# Redesigning a minibinder against a Bacillus GNAT acetyltransferase

The target, a GNAT family acetyltransferase: MYIVKANVNDATELARVHVDSWRETYEGIMPKEVLDKKSYKKREGLWRKILQEQHSHVYVAKTVDGKIIGFADGGKERTGSYGYDGELYAIYILKEYQRNQLGKRLLKAVAVDLYENGCYSMLVWVVASNPSKYFYEALQGSFVDKKQIEELHVEETAYGWKDIKTLLK

The starting 66-residue minibinder: QKMTYEEMVAFAEELVATYSRSRAVEIGERALRALGEPVELFGIDDDSSDEDVIDMFVFILHQLQQ

The two are predicted to dock like this:
């Protein structure tokens, strides 16, 4: 298993992983006709746009035969309100592979890339009830803020690393 | 207390009917970021259909129940 920076040639498989995971998540919940309408081509197009951005920091985890099993994405902190340079935008790992410290390795790859591009701190938002907060705390992330998404009746929590080098050890 | 698919659709339809497109997108993108999902993967903009926005919120609501 290995981690590399994604490029535009990864767009097709990223789309497959995302759509297949979405279909698996909804199996038995949505009508099959609805699930069958999800377009691999639409998702591929969206991934191509992300991967072609000059400031894209997408990393993929691949099996030895080149199959994508997870990804992470980060960049500049989007609000400008917290005094953090960078932000982890997304991290996703296929359920079968979540036990291999893959999340830590993906997050570290994004953090290295942000550091090399002038970001010396990083934050991440997580749904407050999501156990992923313990993953960030175990990596020495500190509480930054807590906000309600009123319309969805959900709380989101920000964790941060004031010194991103904490993640590089 | 998990919502059924029909309940998630009804919830999403109410959001789309209640808020401007830009406000609905803002709500959805905050939720997607907190779920660890790339917001660009839904590609919602002012020209997107209501069905696209509903699909996004159904995904969000389902993931919040996991």
């Amino acid at each position: 298993m290995y981690i590399v920076k994604a490029n535009v040639n990864d767009a097709t498989e990223l789309a497959r992983v995302h759509v297949d995971s979405w279909r698996e998540t909804y199996e038995g919940i949505m009508p099959k006709e609805v699930l069958d309408k999800k377009s691999y081509k639409k998702r591929e197009g969206l991934w191509r746009k992300i991967l072609q951005e000059q400031h894209s920091h997408v990393y993929v985890a691949k099996t030895v035969d080149g199959k994508i099993i997870g990804f992470a994405d980060g960049g500049k902190e989007r609000t400008g309100s917290y005094g953090y340079d960078g932000e982890l935008y997304a991290i996703y790992i296929l359920k079968e592979y979540q036990r291999n410290q893959l999340g830590k390795r993906l997050l570290k790859a994004v953090a290295v890339d942000l550091y090399e591009n002038g970001c010396y701190s990083m934050l991440v938002w997580v749904v407050a009830s999501n156990p992923s907060k313990y993953f960030y705390e175990a990596l020495q992330g500190s509480f930054v803020d807590k906000k309600q998404i009123e319309e969805l009746h959900v709380e989101e929590t920000a964790y941060g690393w004031k010194d991103i080098k904490t993640l590089l050890k | 207390q998990k919502m059924t698919y029909e309940e998630m659709v009804a919830f999403a339809e109410e959001l789309v009917a209640t808020y401007s497109r830009s406000r609905a997108v803002e709500i959805g993108e905050r939720a997607l970021r907190a779920l660890g999902e790339p917001v660009e993967l839904f590609g919602i903009d002012d020209d997107s259909s209501d069905e696209d926005v509903i699909d996004m919120f159904v995904f969000i609501l389902h993931q919040l129940q996991q």

The site ran from a helical, aromatic-rich region of the target (His18, Trp22, Tyr26, Trp47), bordered by basic Lys38, Lys42 and Arg43, to the Trp125–Val127 strand and the Lys147–Glu156 stretch. All structures and binding outcomes here were predictions, untested by experiment.

Each mutant was compared with the parent sequence, meaning the best design up to that point. Replacements are always in the binder, and the residues they touch belong to the target.

## 1. Leu15Met/Ala34Leu/Leu41Glu/Asp55Val

Binder Leu15 touched target Glu151, Ala34 lay against Val126 and Val127, loop residue Leu41 met His18, Trp47 and Ile50, and Asp55 paired with Lys38. Predicted binding was reduced.

Leu34 reached Trp125, while Glu41 exchanged its hydrophobic contacts for salt bridges to Lys38 and Arg43. These may not have repaid the lost packing and the missing Asp55 bridge.

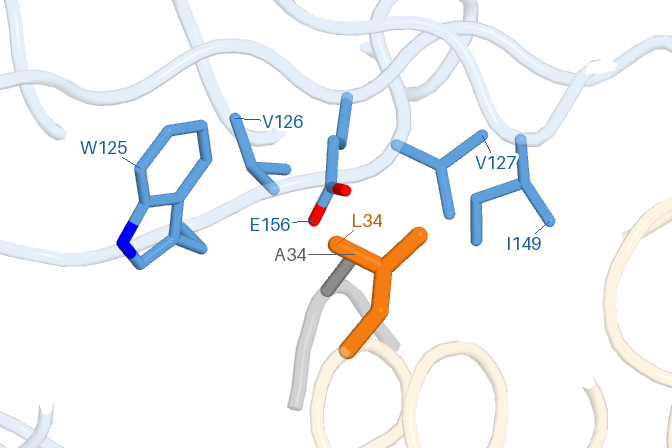
Ala34Leu beside target Trp125, Val126 and Val127, with the old side chain gray, the new one orange and target residues blue. Here and below, any dashes link polar atoms that lie close in one sampled model; the text goes by what most predictions agree on, which may be fewer bonds.

## 2. Leu15Lys/Arg30Gln

Leu15 rested on target Glu151, and Arg30, in helix 2, bridged to Glu156 and hydrogen-bonded to the Gln148 backbone. The pair was expected to hurt badly.

Gln30 hydrogen-bonded to Glu156 but lost the charge pairing and backbone bond, a plausible cause. Lys15 touched Glu151 without forming a salt bridge.

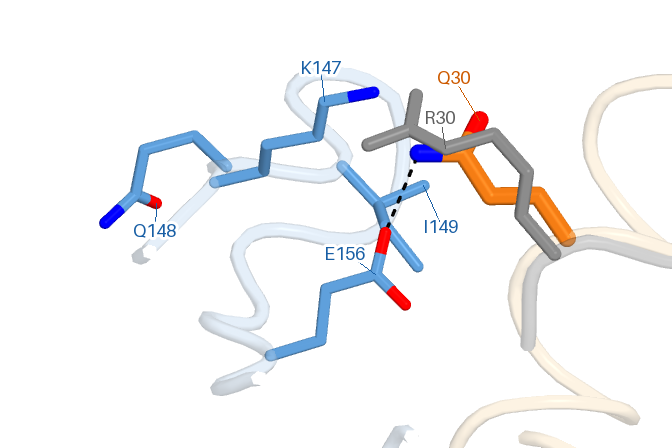
Arg30Gln with target Gln148, Ile149 and Glu156.

## 3. Glu40Phe/Leu41Asp/Phe42Val/Asp52Ala

In the binder's loop, Glu40 touched Ile50, Leu41 sat against Trp47 and its neighbors, and Phe42 grazed Arg43 and Leu46. Asp52, in helix 3, paired with Lys42. Predicted binding fell.

Asp41 bridged to Arg43, but the other new residues found no stable partner. Again, a salt bridge seemed a poor exchange for loop packing.

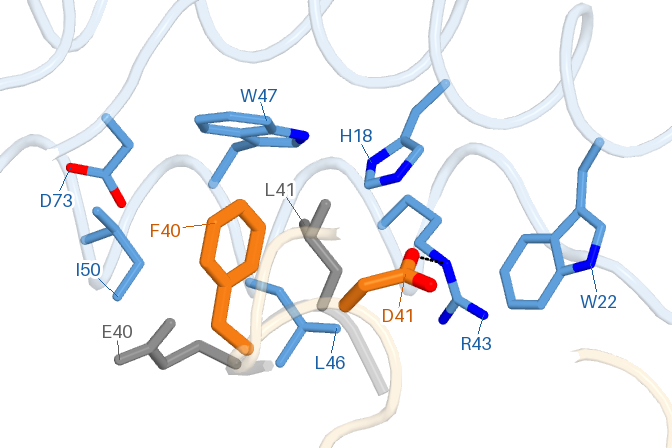
Leu41Asp and Glu40Phe near target Arg43, Trp47 and Ile50.

## 4. Phe59Lys/His62Leu

In helix 3, Phe59 lay against target Trp22 and Tyr26, and His62 hydrogen-bonded to the Thr25 backbone. Predicted binding was essentially unchanged, and the parent sequence was kept.

Lys59 still touched Trp22, despite nearby positive charges, and Leu62 met Tyr26 and Met30. The new nonpolar contact may have offset the losses.

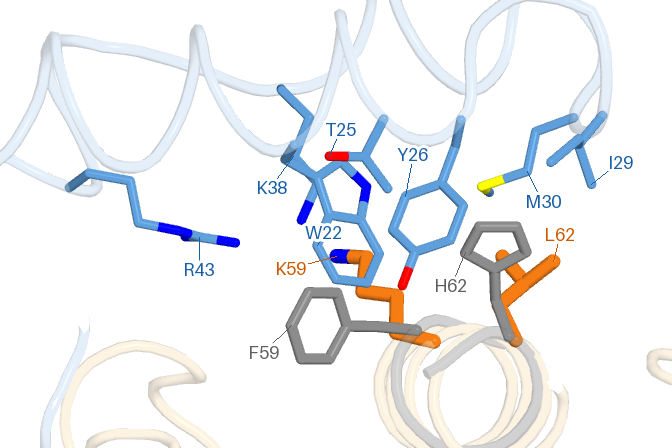
Phe59Lys and His62Leu with target Trp22, Tyr26 and Met30.

## 5. His62Glu/Leu64Glu

His62 contacted target Thr25 and Tyr26, while Leu64 covered Val127 and Val154. Predicted binding was sharply reduced.

Glu62 lost the backbone hydrogen bond, and Glu64 kept only Val154. Charged glutamate cannot donate to a carbonyl and suits a valine patch poorly, so either replacement could have been responsible.

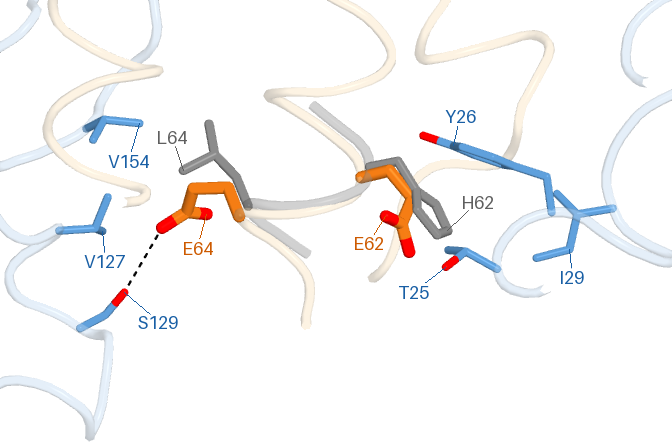
His62Glu and Leu64Glu with target Thr25, Tyr26, Val127 and Val154.

## 6. Leu41Ala/Asp52Asn

Leu41 touched target His18, Trp47 and Ile50, and Asp52 bridged to Lys42. This mutant improved predicted binding and became the parent sequence.

Ala41 retained Trp47 and its backbone bond to Arg43, while binder Phe42 now reached His18. Asn52 only brushed Lys42. A smaller residue at 41 may have let the loop settle, though neither replacement was tested alone.

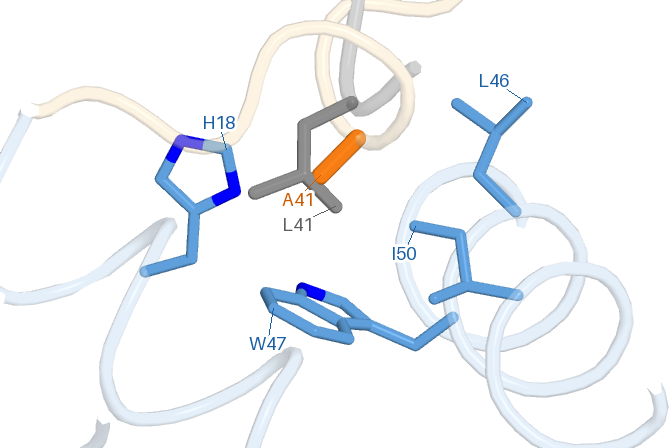
Leu41Ala among target His18, Trp47 and Ile50.

## 7. Ala31Val/Gly43Asp

Ala31 lightly touched target Ile149 and Leu152, and loop residue Gly43 skimmed Arg43 and Leu46. Enlarging both was expected to hurt considerably.

Val31 made fuller contact and Asp43 bridged to Lys42, although binder Phe11 lost His153. The contacts hardly explain the result; crowding or lost glycine flexibility is possible.

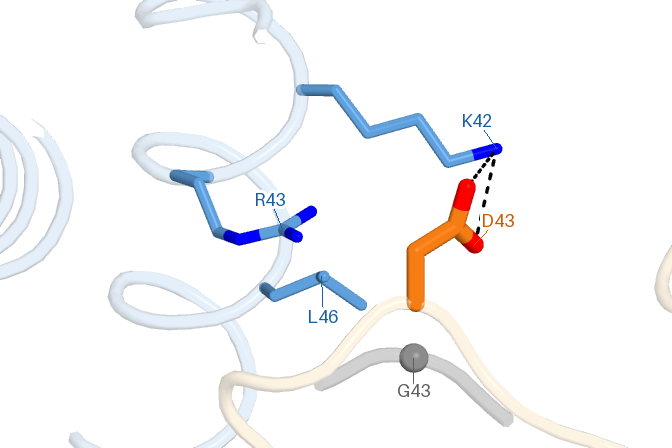
Gly43Asp beside target Lys42, Arg43 and Leu46.

## 8. Leu15Ala/Glu29Lys/Arg30His/Leu35Asp

Leu15 touched target Glu151, Arg30 engaged Gln148, Ile149 and Glu156, and Leu35 covered Val127. Glu29 had no regular partner. Predicted binding dropped steeply.

The binder could not be placed reliably, so its new contacts were unknown. Removing the arginine network and putting a charge beside Val127 were plausible causes.

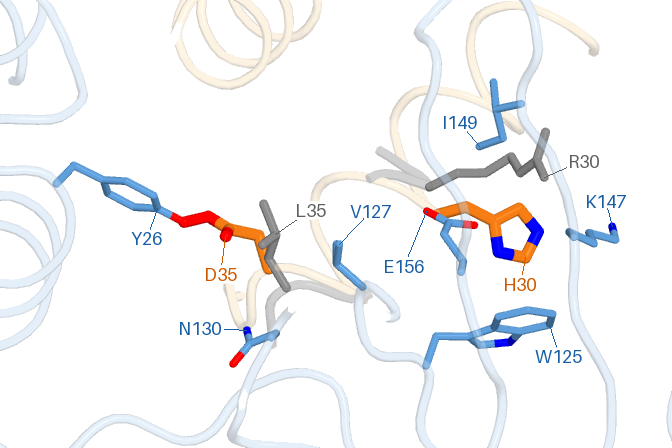
Arg30His and Leu35Asp with target Val127, Ile149 and Glu156.

## 9. Tyr5Met/Ile27Leu/Glu29Asp/Pro38Phe

Tyr5 lay on target Met30 and Pro31, Ile27 on Glu151 and Leu152, and Pro38 among Trp47, Phe71 and Ala90. Glu29 made no lasting contact. Predicted binding was greatly reduced.

No dependable binding geometry emerged. Phenylalanine may have been too large for the proline's niche, but the other replacements could not be excluded.

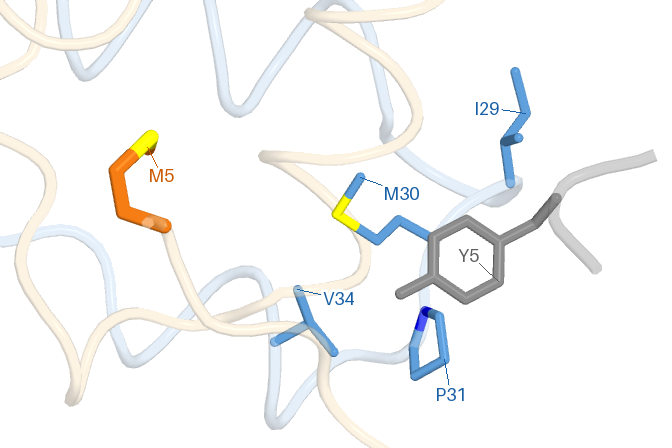
Tyr5Met near target Met30 and Pro31, with the mutant laid onto the earlier design's pose.

## 10. Phe11Tyr/His62Asn

Phe11, in helix 1, touched target His153, and His62 contacted Thr25, Tyr26 and Ile29. The replacements were expected to help, and both were carried forward.

Tyr11 hydrogen-bonded to the Glu151 backbone. Asn62 kept the Thr25 backbone bond and also bonded to its side chain. Well-placed polar groups probably contributed, at either position or both.

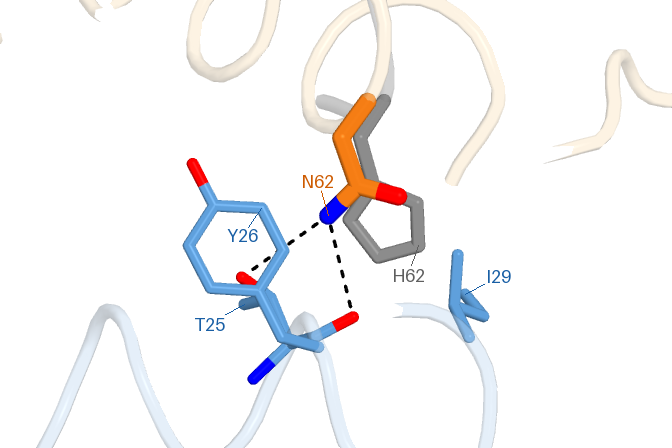
His62Asn with target Thr25, Tyr26 and Ile29.

## 11. Ile27Val/Asn62Lys

Ile27 rested on target Glu151 and Leu152, while Asn62 hydrogen-bonded to Thr25. Predicted binding declined.

Val27 kept the same partners. Lys62 lay along Thr25, Tyr26 and Ile29 without hydrogen bonding, suggesting that a long, flexible amine substituted poorly for the short amide.

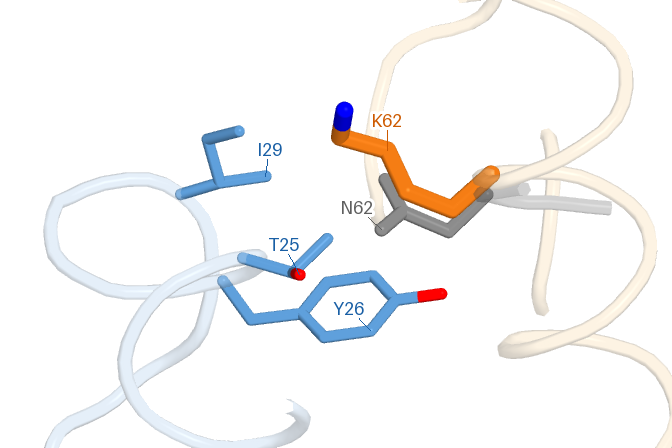
Asn62Lys with target Thr25, Tyr26 and Ile29.

## 12. Tyr19Arg/Phe42Trp

Loop residue Tyr19 touched target Glu151, and Phe42 sat against His18 and Trp22. A large reduction in predicted binding followed.

Arg19 gained a salt bridge to Glu151, but Trp42 lost His18 and binder Asn62 lost its side-chain bond to Thr25. The bulkier indole may have unsettled this part of the interface.

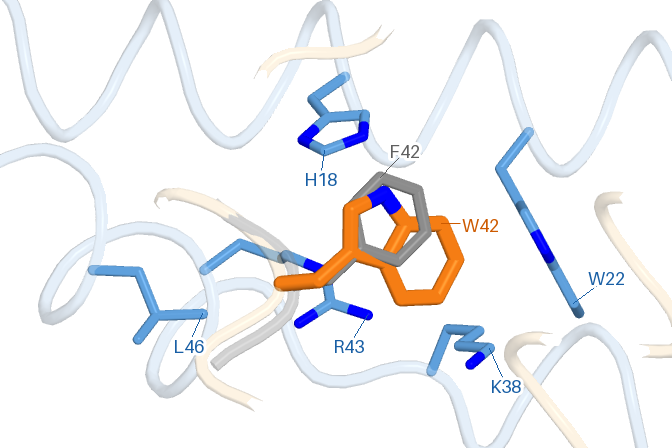
Phe42Trp near target His18 and Trp22.

## 13. Glu40Phe/Asn62Tyr

Glu40 touched target Ile50, close to the like-charged Asp73, and Asn62 bonded to Thr25. This mutant was expected to hurt substantially.

Phe40 kept Ile50, and Tyr62 touched Thr25, Tyr26 and Ile29. Binder positions 62 and 63 both lost hydrogen bonds to Thr25, which probably outweighed any relief of repulsion.

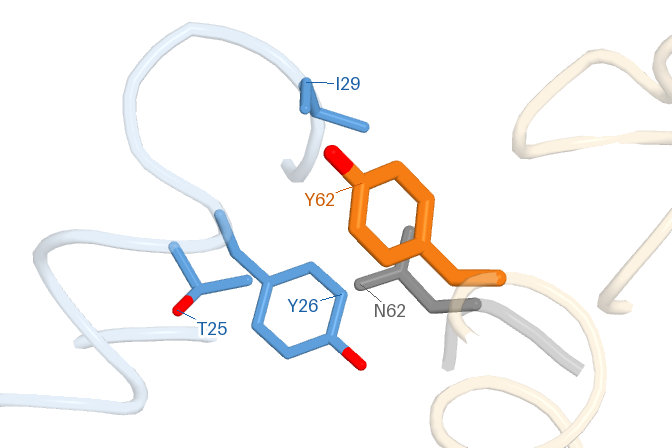
Asn62Tyr with target Thr25, Tyr26 and Ile29.

## 14. Ala24Leu/Glu29Arg/Phe42Tyr/Asn52Asp

Ala24 and Glu29 lacked stable contacts, Phe42 touched target His18 and Trp22, and Asn52 grazed Lys42. Predicted binding improved, and all four replacements entered the parent sequence.

Tyr42 hydrogen-bonded to His18, and the return to Asp52 restored the Lys42 salt bridge. These were the likeliest contributors, although Leu24 and Arg29, still without partners, could have acted indirectly.

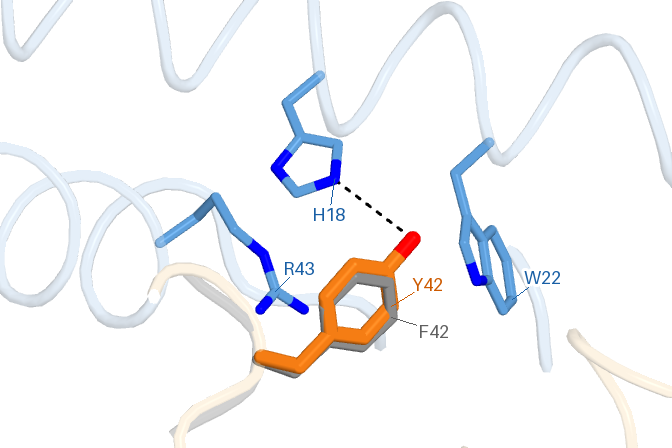
Phe42Tyr with target His18, Trp22 and Arg43.

## 15. Arg33Ala/Pro38His/Val39Trp/Leu64Tyr

Arg33 lay on target Trp125 and bridged to Glu156, while Pro38 nestled among His18, Trp47, Phe71 and Ala90. Val39 brushed Arg78, and Leu64 covered Val127 and Val154. Predicted binding was much reduced.

His38 bonded to Asp73 but left His18, Phe71 and Ala90, and Ala33 lost the bridge. Trp39 met Arg78 and Tyr64 kept both valines, so positions 33 and 38 seemed the likelier causes.

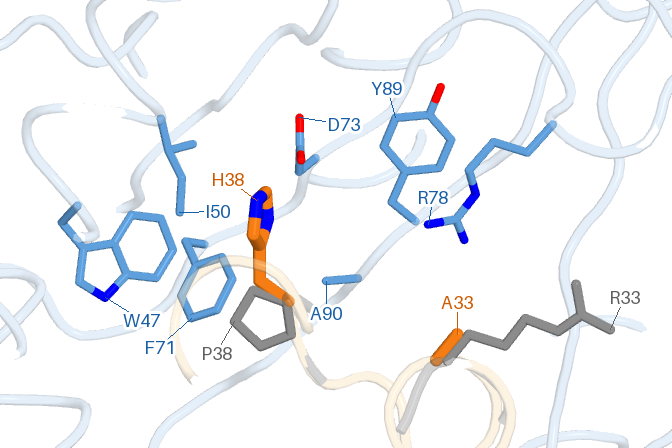
Pro38His and Arg33Ala near target Trp47, Phe71, Asp73 and Arg78.

## 16. Leu15Ile/Ala31Lys

Leu15 made glancing contact with target Glu151 and Leu152, as Ala31 did with Ile149 and Leu152. The pair was expected to hurt severely.

The modelled complex was too uncertain to assign contacts. As with valine earlier, position 31 may have lacked room, and lysine also brought charge toward a hydrophobic surface.

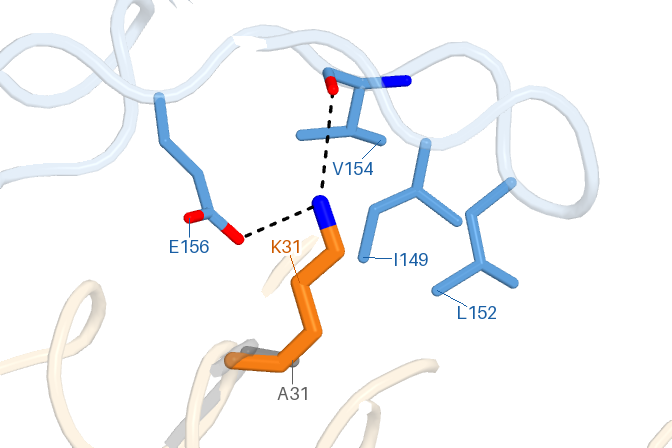
Ala31Lys near target Ile149 and Leu152.

## What this target wants from a binder

Mutant 14 was the best design overall, with predicted binding greatly improved over the start and a confidently modelled interface. Its net replacements were Phe11Tyr/Ala24Leu/Glu29Arg/Leu41Ala/Phe42Tyr/His62Asn.

The final sequence: QKMTYEEMVAYAEELVATYSRSRLVEIGRRALRALGEPVEAYGIDDDSSDEDVIDMFVFILNQLQQ

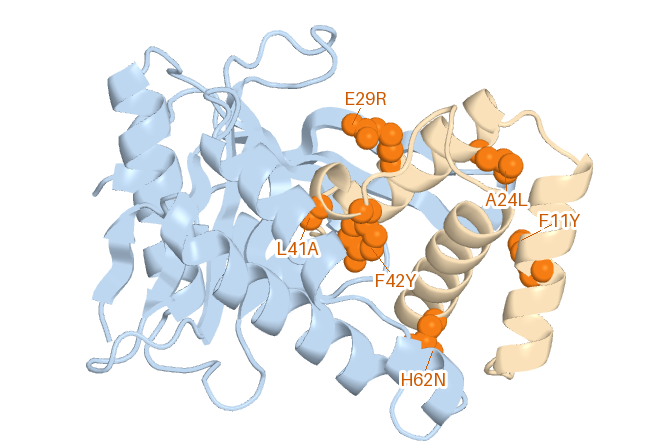
The final complex, with the target pale blue, the binder pale orange and side chains that differ from the start as orange spheres.

The predictions favored hydrogen-bonding side chains at binder positions 11, 42 and 62: tyrosines for the target's Glu151 backbone and His18, and asparagine for Thr25. They also favored keeping complementary charges, with binder Arg30 and Arg33 facing Glu156, and Asp52 and Asp55 facing Lys42 and Lys38. Nonpolar packing came from binder Pro38 in the aromatic niche, Leu35 and Leu64 on Val127, and Phe59 on Trp22 and Tyr26, although one mutant tolerated lysine at 59.

Small residues were preferred at binder positions 31, 41 and 43. Predicted binding suffered in mutants with acids at 35, 41 or 64, aromatic rings at 38 or 40, tryptophan at 42, or glutamate, lysine or tyrosine at 62, and a new salt bridge was no guarantee of improvement. Because every mutant combined replacements, these preferences for individual positions remain inferences.